The site on this target, a YkgJ family cysteine cluster protein from the TACK group, posed a problem of mixed chemistry. Leucine and phenylalanine side chains offered nonpolar surface, but they lay among arginines and loops rich in small or polar residues. A binder had to cover the former without burying polar groups that lacked partners.

The target sequence was: MAEFRCLGCARCCSSLLVPVTRVDLARWIAVGRFDVAASVVEVRGLEALRFGSTLIYALPHDERGRCLYLVDGRCSIYKVKPLVCDIFPFAYDHAADRLDLHPWALARCEAIAKGFSEVRVEERGRLLAEARTVSRELRRVDEVKGEYEQLIEEARRRAGRTLNTLSARHKPSPFLGL

The starting design, a 77-residue minibinder, was: MKELFKEIVDRKDLEEVMEKYIYEVLEKYPELKISDIYGMEPIEKDPNRLIIQFRIKDKIFFLNLDKNGILRLLIDD

Here is the predicted structure of the unmutated complex.
Amino acid sequence: MAEFRCLGCARCCSSLLVPVTRVDLARWIAVGRFDVAASVVEVRGLEALRFGSTLIYALPHDERGRCLYLVDGRCSIYKVKPLVCDIFPFAYDHAADRLDLHPWALARCEAIAKGFSEVRVEERGRLLAEARTVSRELRRVDEVKGEYEQLIEEARRRAGRTLNTLSARHKPSPFLGL
Amino acid sequence: MKELFKEIVDRKDLEEVMEKYIYEVLEKYPELKISDIYGMEPIEKDPNRLIIQFRIKDKIFFLNLDKNGILRLLIDD
Repeated sequence: MAEFRCLGCARCCSSLLVPVTRVDLARWIAVGRFDVAASVVEVRGLEALRFGSTLIYALPHDERGRCLYLVDGRCSIYKVKPLVCDIFPFAYDHAADRLDLHPWALARCEAIAKGFSEVRVEERGRLLAEARTVSRELRRVDEVKGEYEQLIEEARRRAGRTLNTLSARHKPSPFLGL
Repeated sequence: MKELFKEIVDRKDLEEVMEKYIYEVLEKYPELKISDIYGMEPIEKDPNRLIIQFRIKDKIFFLNLDKNGILRLLIDD
């Protein structure tokens, strides 16, 4: 198997829910992308529970269920993409404290199907640290909901516009399709 | 096998069943919290059923779903 490289199929951006952390919100505010931070939506139910909270915040999806920032087959926020998107196609295995292939990626990602499935050696430490951060952050959303709301409100104030939200929730294509 | 598994996974009430199971586990084990949930993943071991593994704190729980829609709770801790 070879090291992962994205083949540009856009299937993940076309269907997957993208959770957002306070690190993401703070970074977007710091670099002036108030529009991205202001656009996040609340997600509740099973999708939040799988991350250890009753509520999470996520990137908005359009009416077709695609990430709002997927434009012409490309991520329009690639340089400031959420930590979850930087870690993908890997997911954190908390019990083993390691990166594994995300179940959706095993089922749907063309790069994985073609054998580009290994974590790059030079990126392993950074990606694992990001994965630990995401795991810790998402489990604490219920506890720190007020901090999320403050960051989002600050972004809305700085952006000076109505949120561009097309869908509060998208049925994840198949976290169970494995 | 693949078609049968897809048929089970495509159930309209699957997410509701899984959510209800989580809250039943938390009610039965008051020492566990929602923030202790670390994993929720299918385990494909039998063409006639879907087993979903839940990792909560240091425990593992199983939810068994079959082709008839009958819910069977398996607690492995």

All structures and binding changes described here came from computation on predicted interfaces, and none was measured.

At the outset, the binder's first helix lay against the target's helical Leu46 and Leu49, while a binder loop reached target residues 52 to 54, His94 and Arg139. The binder also touched Phe175 and Leu176, in a loop near the target's C-terminus. Each round was compared with the reference, the best design up to that point.

## Round 1: positions 14 and 23

Isoleucine in place of Leu14, with tryptophan in place of Tyr23, was predicted to impair binding. Both positions lay in the binder's first helix. Neither residue at 14 touched the target consistently, and tryptophan rested on the target's Leu49 as tyrosine had. The contacts therefore did not explain the loss, and the starting design remained the reference.

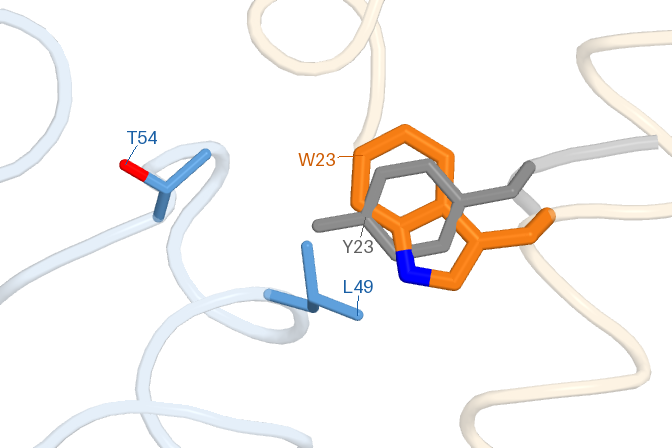
Tryptophan (orange, new) in place of binder Tyr23 (gray, old), beside target Leu49 and Thr54 (blue). Throughout, dashed lines are the polar contacts of just the one model drawn; the text follows the consensus of the predictions, so the two can differ.

## Round 2: position 34

Serine in place of Ile34 brought a large predicted loss. This binder loop residue had nestled against the target's Leu49, Gly52, Ser53 and Thr54, whereas the variant could not be placed with confidence. A small polar side chain probably left that patch poorly covered, and the substitution was dropped.

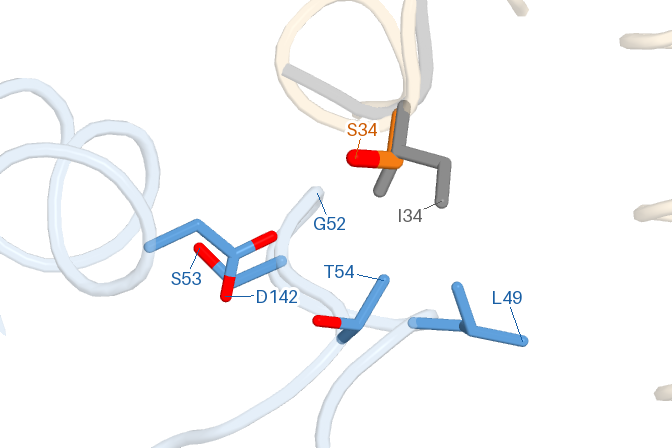
Serine in place of binder Ile34, with target Leu49, Gly52, Ser53 and Thr54.

## Round 3: positions 25 and 28

Alanine in place of Val25 and leucine in place of Lys28 were together predicted to improve binding. Neither helical position made a stable target contact before or after, but the binder's Ile37 now reached the target's Leu49. The effect may have been indirect, through the way the helix supported the following loop. Both substitutions entered the reference.

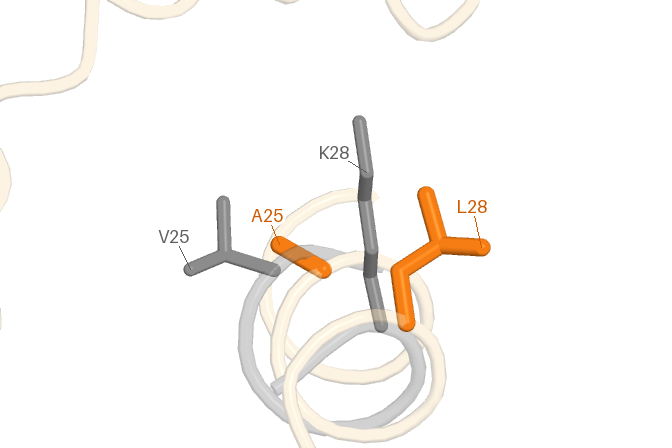
Alanine and leucine in place of binder Val25 and Lys28, with no target residue near enough to draw.

## Round 4: positions 19 and 37

With glutamine in place of Glu19 and tyrosine in place of Ile37, the predicted loss was large. The binder's helical Glu19 had lain against target Gly45 and Leu49. Its loop residue Ile37 had touched the same leucine and hydrogen-bonded through its backbone to target Arg139. No reliable pose emerged for the variant, which was discarded. A bulky ring may have crowded the loop, although the lost charge could also have mattered.

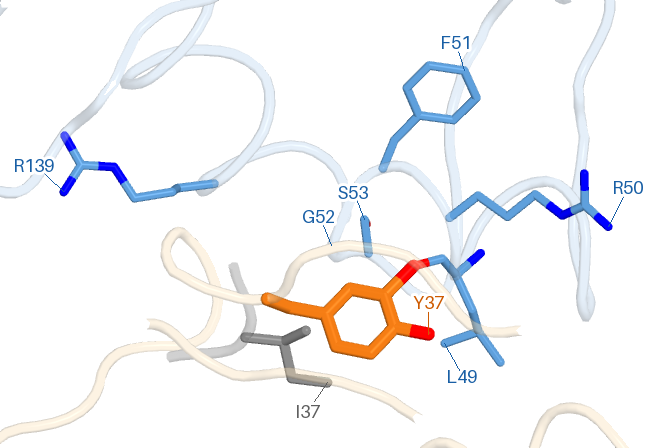
Tyrosine in place of binder Ile37, near target Leu49, Arg50 and Arg139.

## Round 5: position 34

Valine in place of Ile34 gave a predicted gain. The binder's valine met the same target residues as before: Leu49, Gly52, Ser53 and Thr54. Given the serine result, the patch seemed to suit a branched nonpolar group, with the one a carbon smaller perhaps fitting more comfortably. Val34 was carried forward.

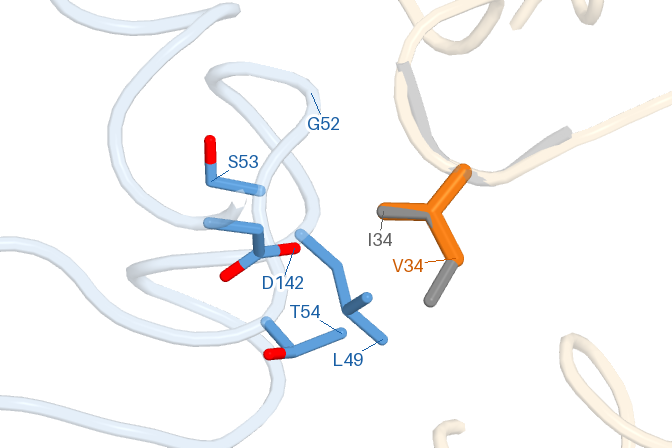
Valine in place of binder Ile34, with the old binder laid onto the new pose beside target Leu49 and residues 52 to 54.

## Round 6: positions 41 and 42

Glutamine in place of both Glu41 and Pro42 left predicted binding essentially unchanged. In the binder's second strand, Glu41 had only grazed target Arg50 and Pro103, and Pro42 by now had no consistent contact. Gln41 settled against target Pro103 and Gln42 against Phe175, while binder Glu19 and Met40 added contacts with the target's helical leucines. However, binder Glu15 lost a hydrogen bond to target Ser173. These changes may have cancelled out, and the reference stood.

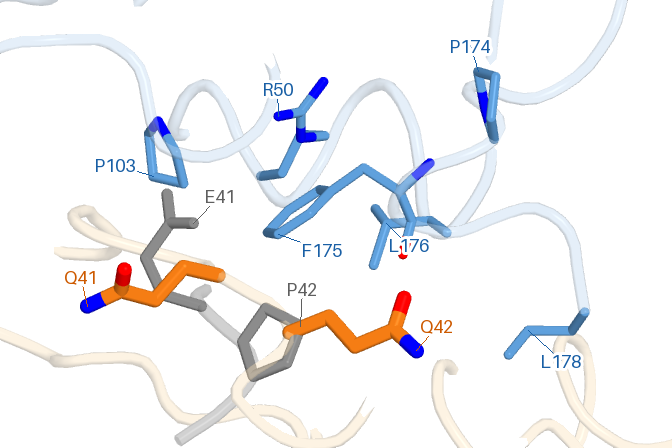
Glutamines in place of binder Glu41 and Pro42, near target Arg50, Pro103 and Phe175.

## Round 7: positions 34 and 50

Tyrosine in place of Val34, combined with phenylalanine in place of Leu50, was predicted to impair binding severely. Binder Val34 had covered the patch beside target Leu49, and binder Leu50, in the third strand, had touched target Phe175. The variant's placement was uncertain, and it was set aside. Either aromatic ring might have been too large for a space previously filled by an aliphatic group.

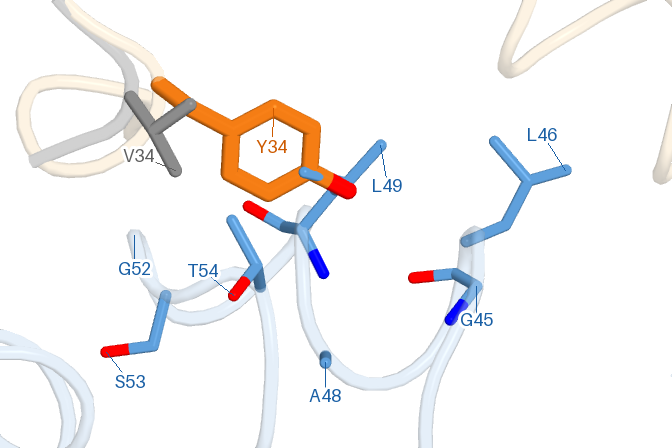
Tyrosine in place of binder Val34, laid onto the earlier pose near target Leu49 and residues 52 to 54.

## Round 8: positions 40 and 42

A large predicted loss followed from tryptophan in place of Met40 and methionine in place of Pro42. The binder's loop residue Met40 had touched target Arg50 and Phe175. Tryptophan instead lay against Leu46, Leu49 and Arg50, with a backbone hydrogen bond to the arginine, while binder Met42 found no steady partner. Binder Leu14, Glu15 and Ile52 lost contacts with target Leu176, Ser173 and Phe175, respectively. Extra packing on the target's helix apparently could not offset a looser hold on its C-terminal loop, so neither substitution was kept.

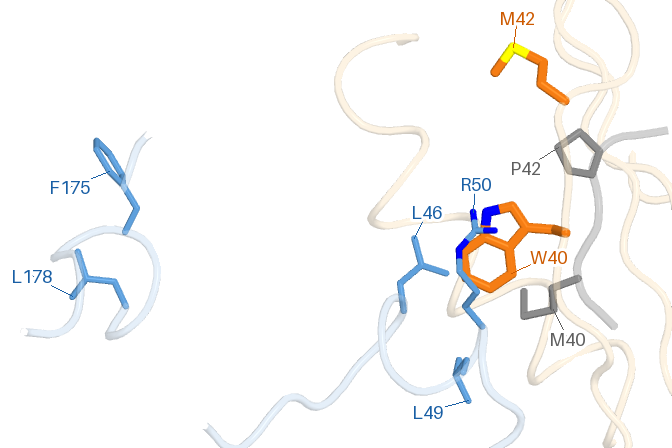
Tryptophan and methionine in place of binder Met40 and Pro42, with target Leu46, Leu49, Arg50 and Phe175.

## Round 9: positions 15 and 42

Aspartate in place of Glu15 and tyrosine in place of Pro42 were predicted to impair binding sharply. The binder's aspartate still touched target Leu46 but lacked glutamate's hydrogen bond to Ser173, plausibly because it was too short. Binder Tyr42 made no lasting contact, and binder Leu14, Met40 and Ile52 let go of target Leu176 or Phe175. Added contacts with the target's helix again seemed insufficient, and the pair was rejected.

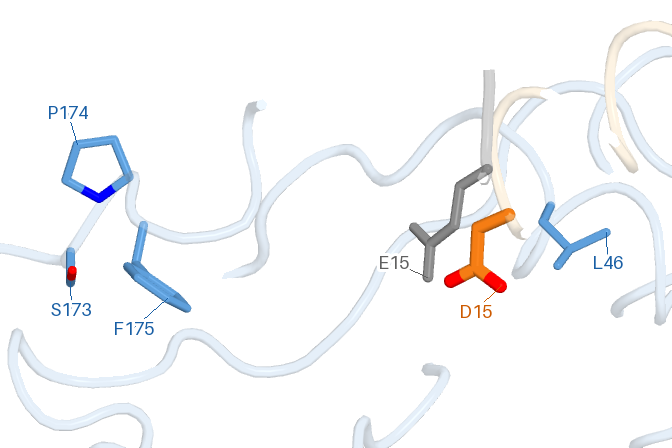
Aspartate in place of binder Glu15, near target Leu46, Ser173 and Phe175.

## Round 10: positions 14 and 18

Methionine in place of Leu14, alongside arginine in place of Met18, produced a large predicted loss. In the reference, these binder helix residues had rested on target Leu176 and Leu46, respectively. The variant had no dependable pose and was not retained. Pressing a charge against nonpolar surface was a plausible cause, though arginine was not tested alone.

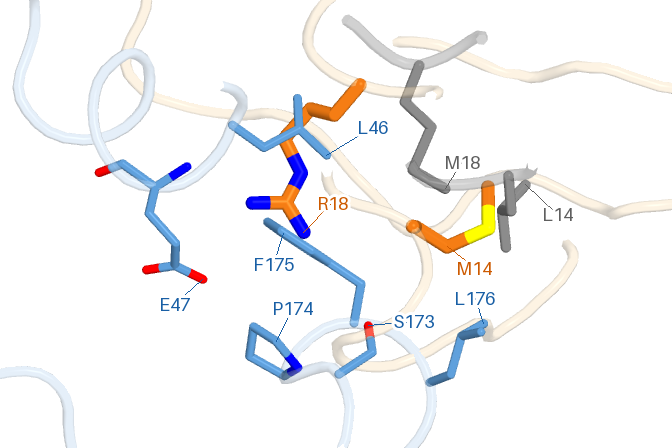
Methionine and arginine in place of binder Leu14 and Met18, laid onto the earlier pose near target Leu46 and Leu176.

## Round 11: positions 34 and 42

For isoleucine in place of both Val34 and Pro42, the prediction was a large loss. The pose shifted, and neither binder isoleucine held a target contact. The packing at 34 disappeared, as did binder Leu14's contact with target Leu176 and binder Glu15's with Leu46 and Ser173. Since Ile34 had packed normally in earlier designs, the substitution at 42, or the combination, probably contributed. The reference was unchanged.

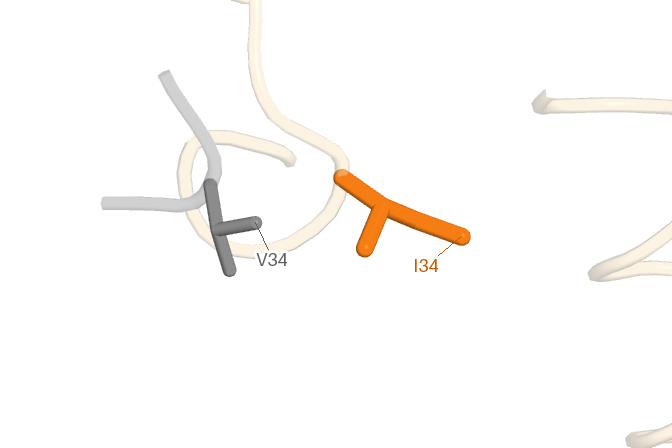
Isoleucine in place of binder Val34, with the old binder laid onto the new pose and no target residue within drawing range.

## Round 12: positions 35 and 37

Isoleucine in place of Ser35, with glycine in place of Ile37, was predicted to impair binding greatly. Both original binder residues had made backbone hydrogen bonds to target Arg139, and Ile37 had also touched target Leu49. The variant could not be positioned reliably and was dropped. Backbone bonds depend on loop shape, which a flexible glycine or a branched isoleucine could have disturbed.

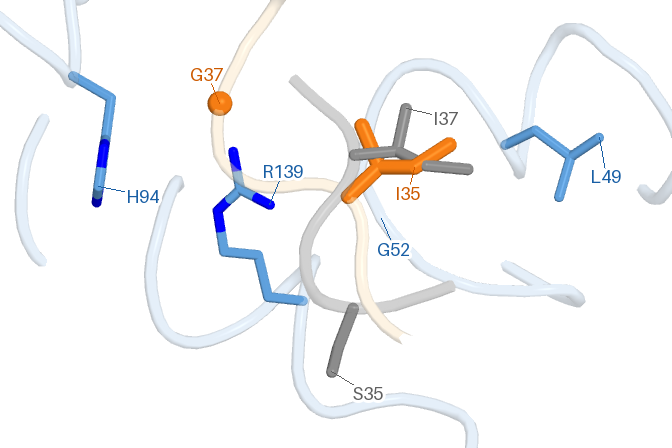
Isoleucine and glycine in place of binder Ser35 and Ile37, laid onto the earlier pose near target Leu49 and Arg139.

## Round 13: positions 11 and 50

Tyrosine in place of Arg11 and isoleucine in place of Leu50 yielded a predicted gain. Binder position 11, in the first helix, made no steady target contact with either side chain, while position 50 switched from target Phe175 to Leu176. Binder Glu15 gained packing against target Pro174 and exchanged its Ser173 hydrogen bond for bonds to the backbone of Phe175 and Leu176. Backbone amides are good partners for a carboxylate, so this arrangement may have secured the target loop. Both substitutions joined the reference, with their separate contributions unresolved.

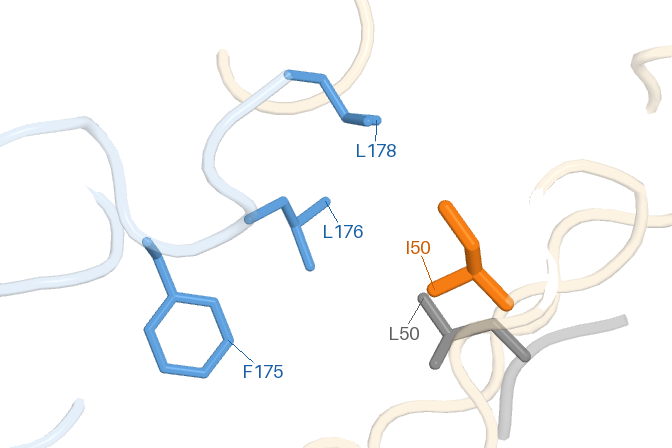
Isoleucine in place of binder Leu50, with target Phe175, Leu176 and Leu178.

## Round 14: positions 23 and 41

Glutamine in place of both Tyr23 and Glu41 led to a large predicted loss. The binder's tyrosine had covered target Leu49 and Thr54, but Gln23 merely brushed the leucine. Binder Gln41 touched target Pro103, and binder Met40 and Pro42 gained contacts, yet binder Glu15 lost its hold on target residues 174 to 176. Because Gln41 had been tolerated in round 6, removal of the ring was the likelier cause. Neither substitution was adopted.

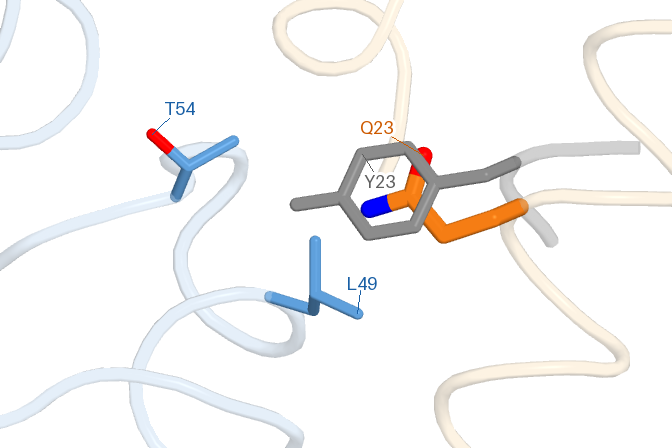
Glutamine in place of binder Tyr23, beside target Leu49 and Thr54.

## Round 15: positions 15 and 19

Glutamine in place of Glu15, together with arginine in place of Glu19, was predicted to impair binding markedly. Binder Glu15 had bridged target Leu46 and the C-terminal loop, while binder Glu19 had touched target Gly45 and Leu49. The variant gave no trustworthy pose and was discarded. A neutral amide may have held the target backbone less well, and the reversed charge may have been unwelcome near target Arg44.

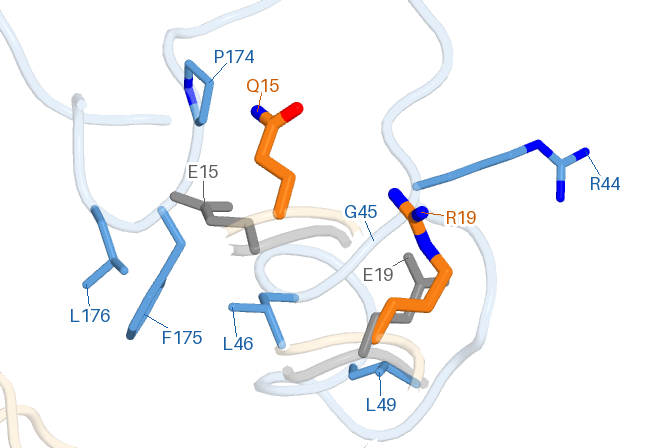
Glutamine and arginine in place of binder Glu15 and Glu19, laid onto the earlier pose near target Arg44, Leu49, Phe175 and Leu176.

## What the predictions favored

The best design came from round 13 and carried Tyr11, Ala25, Leu28, Val34 and Ile50. Its interface was modelled with confidence, and it showed a large predicted gain over the start.

Its sequence was: MKELFKEIVDYKDLEEVMEKYIYEALELYPELKVSDIYGMEPIEKDPNRIIIQFRIKDKIFFLNLDKNGILRLLIDD

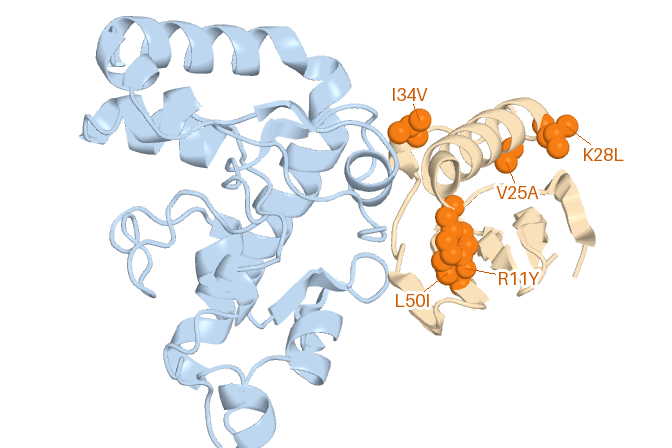
The final complex, with the target pale blue, the binder pale orange and the side chains differing from the start as orange spheres.

The predictions favored nonpolar cover for the target's Leu46 and Leu49, supplied by binder Met18, Ile22, Tyr23 and Ile37. The clearest preference, resting on single substitutions, was for a compact, branched, nonpolar residue at binder position 34, where valine surpassed isoleucine and serine fared far worse.

The target's Phe175 and Leu176 were met by nonpolar side chains at binder positions 14, 18, 40, 42, 50 and 52. Their backbone was held by binder Glu15, with binder Lys45 also bonding to Leu176. Binder Ser35 and Ile37 presented their backbone to target Arg139, while binder Tyr38 rested on target His94 and Ala95.

The remaining cautions came from paired substitutions and were less certain. The predictions disfavored large new rings at binder positions 34, 37, 40 and 50, arginine at 18, bulky nonpolar replacements for Pro42, and giving up Tyr23 or the glutamates at 15 and 19. They generally favored designs that held the target's helix and its C-terminal loop at the same time.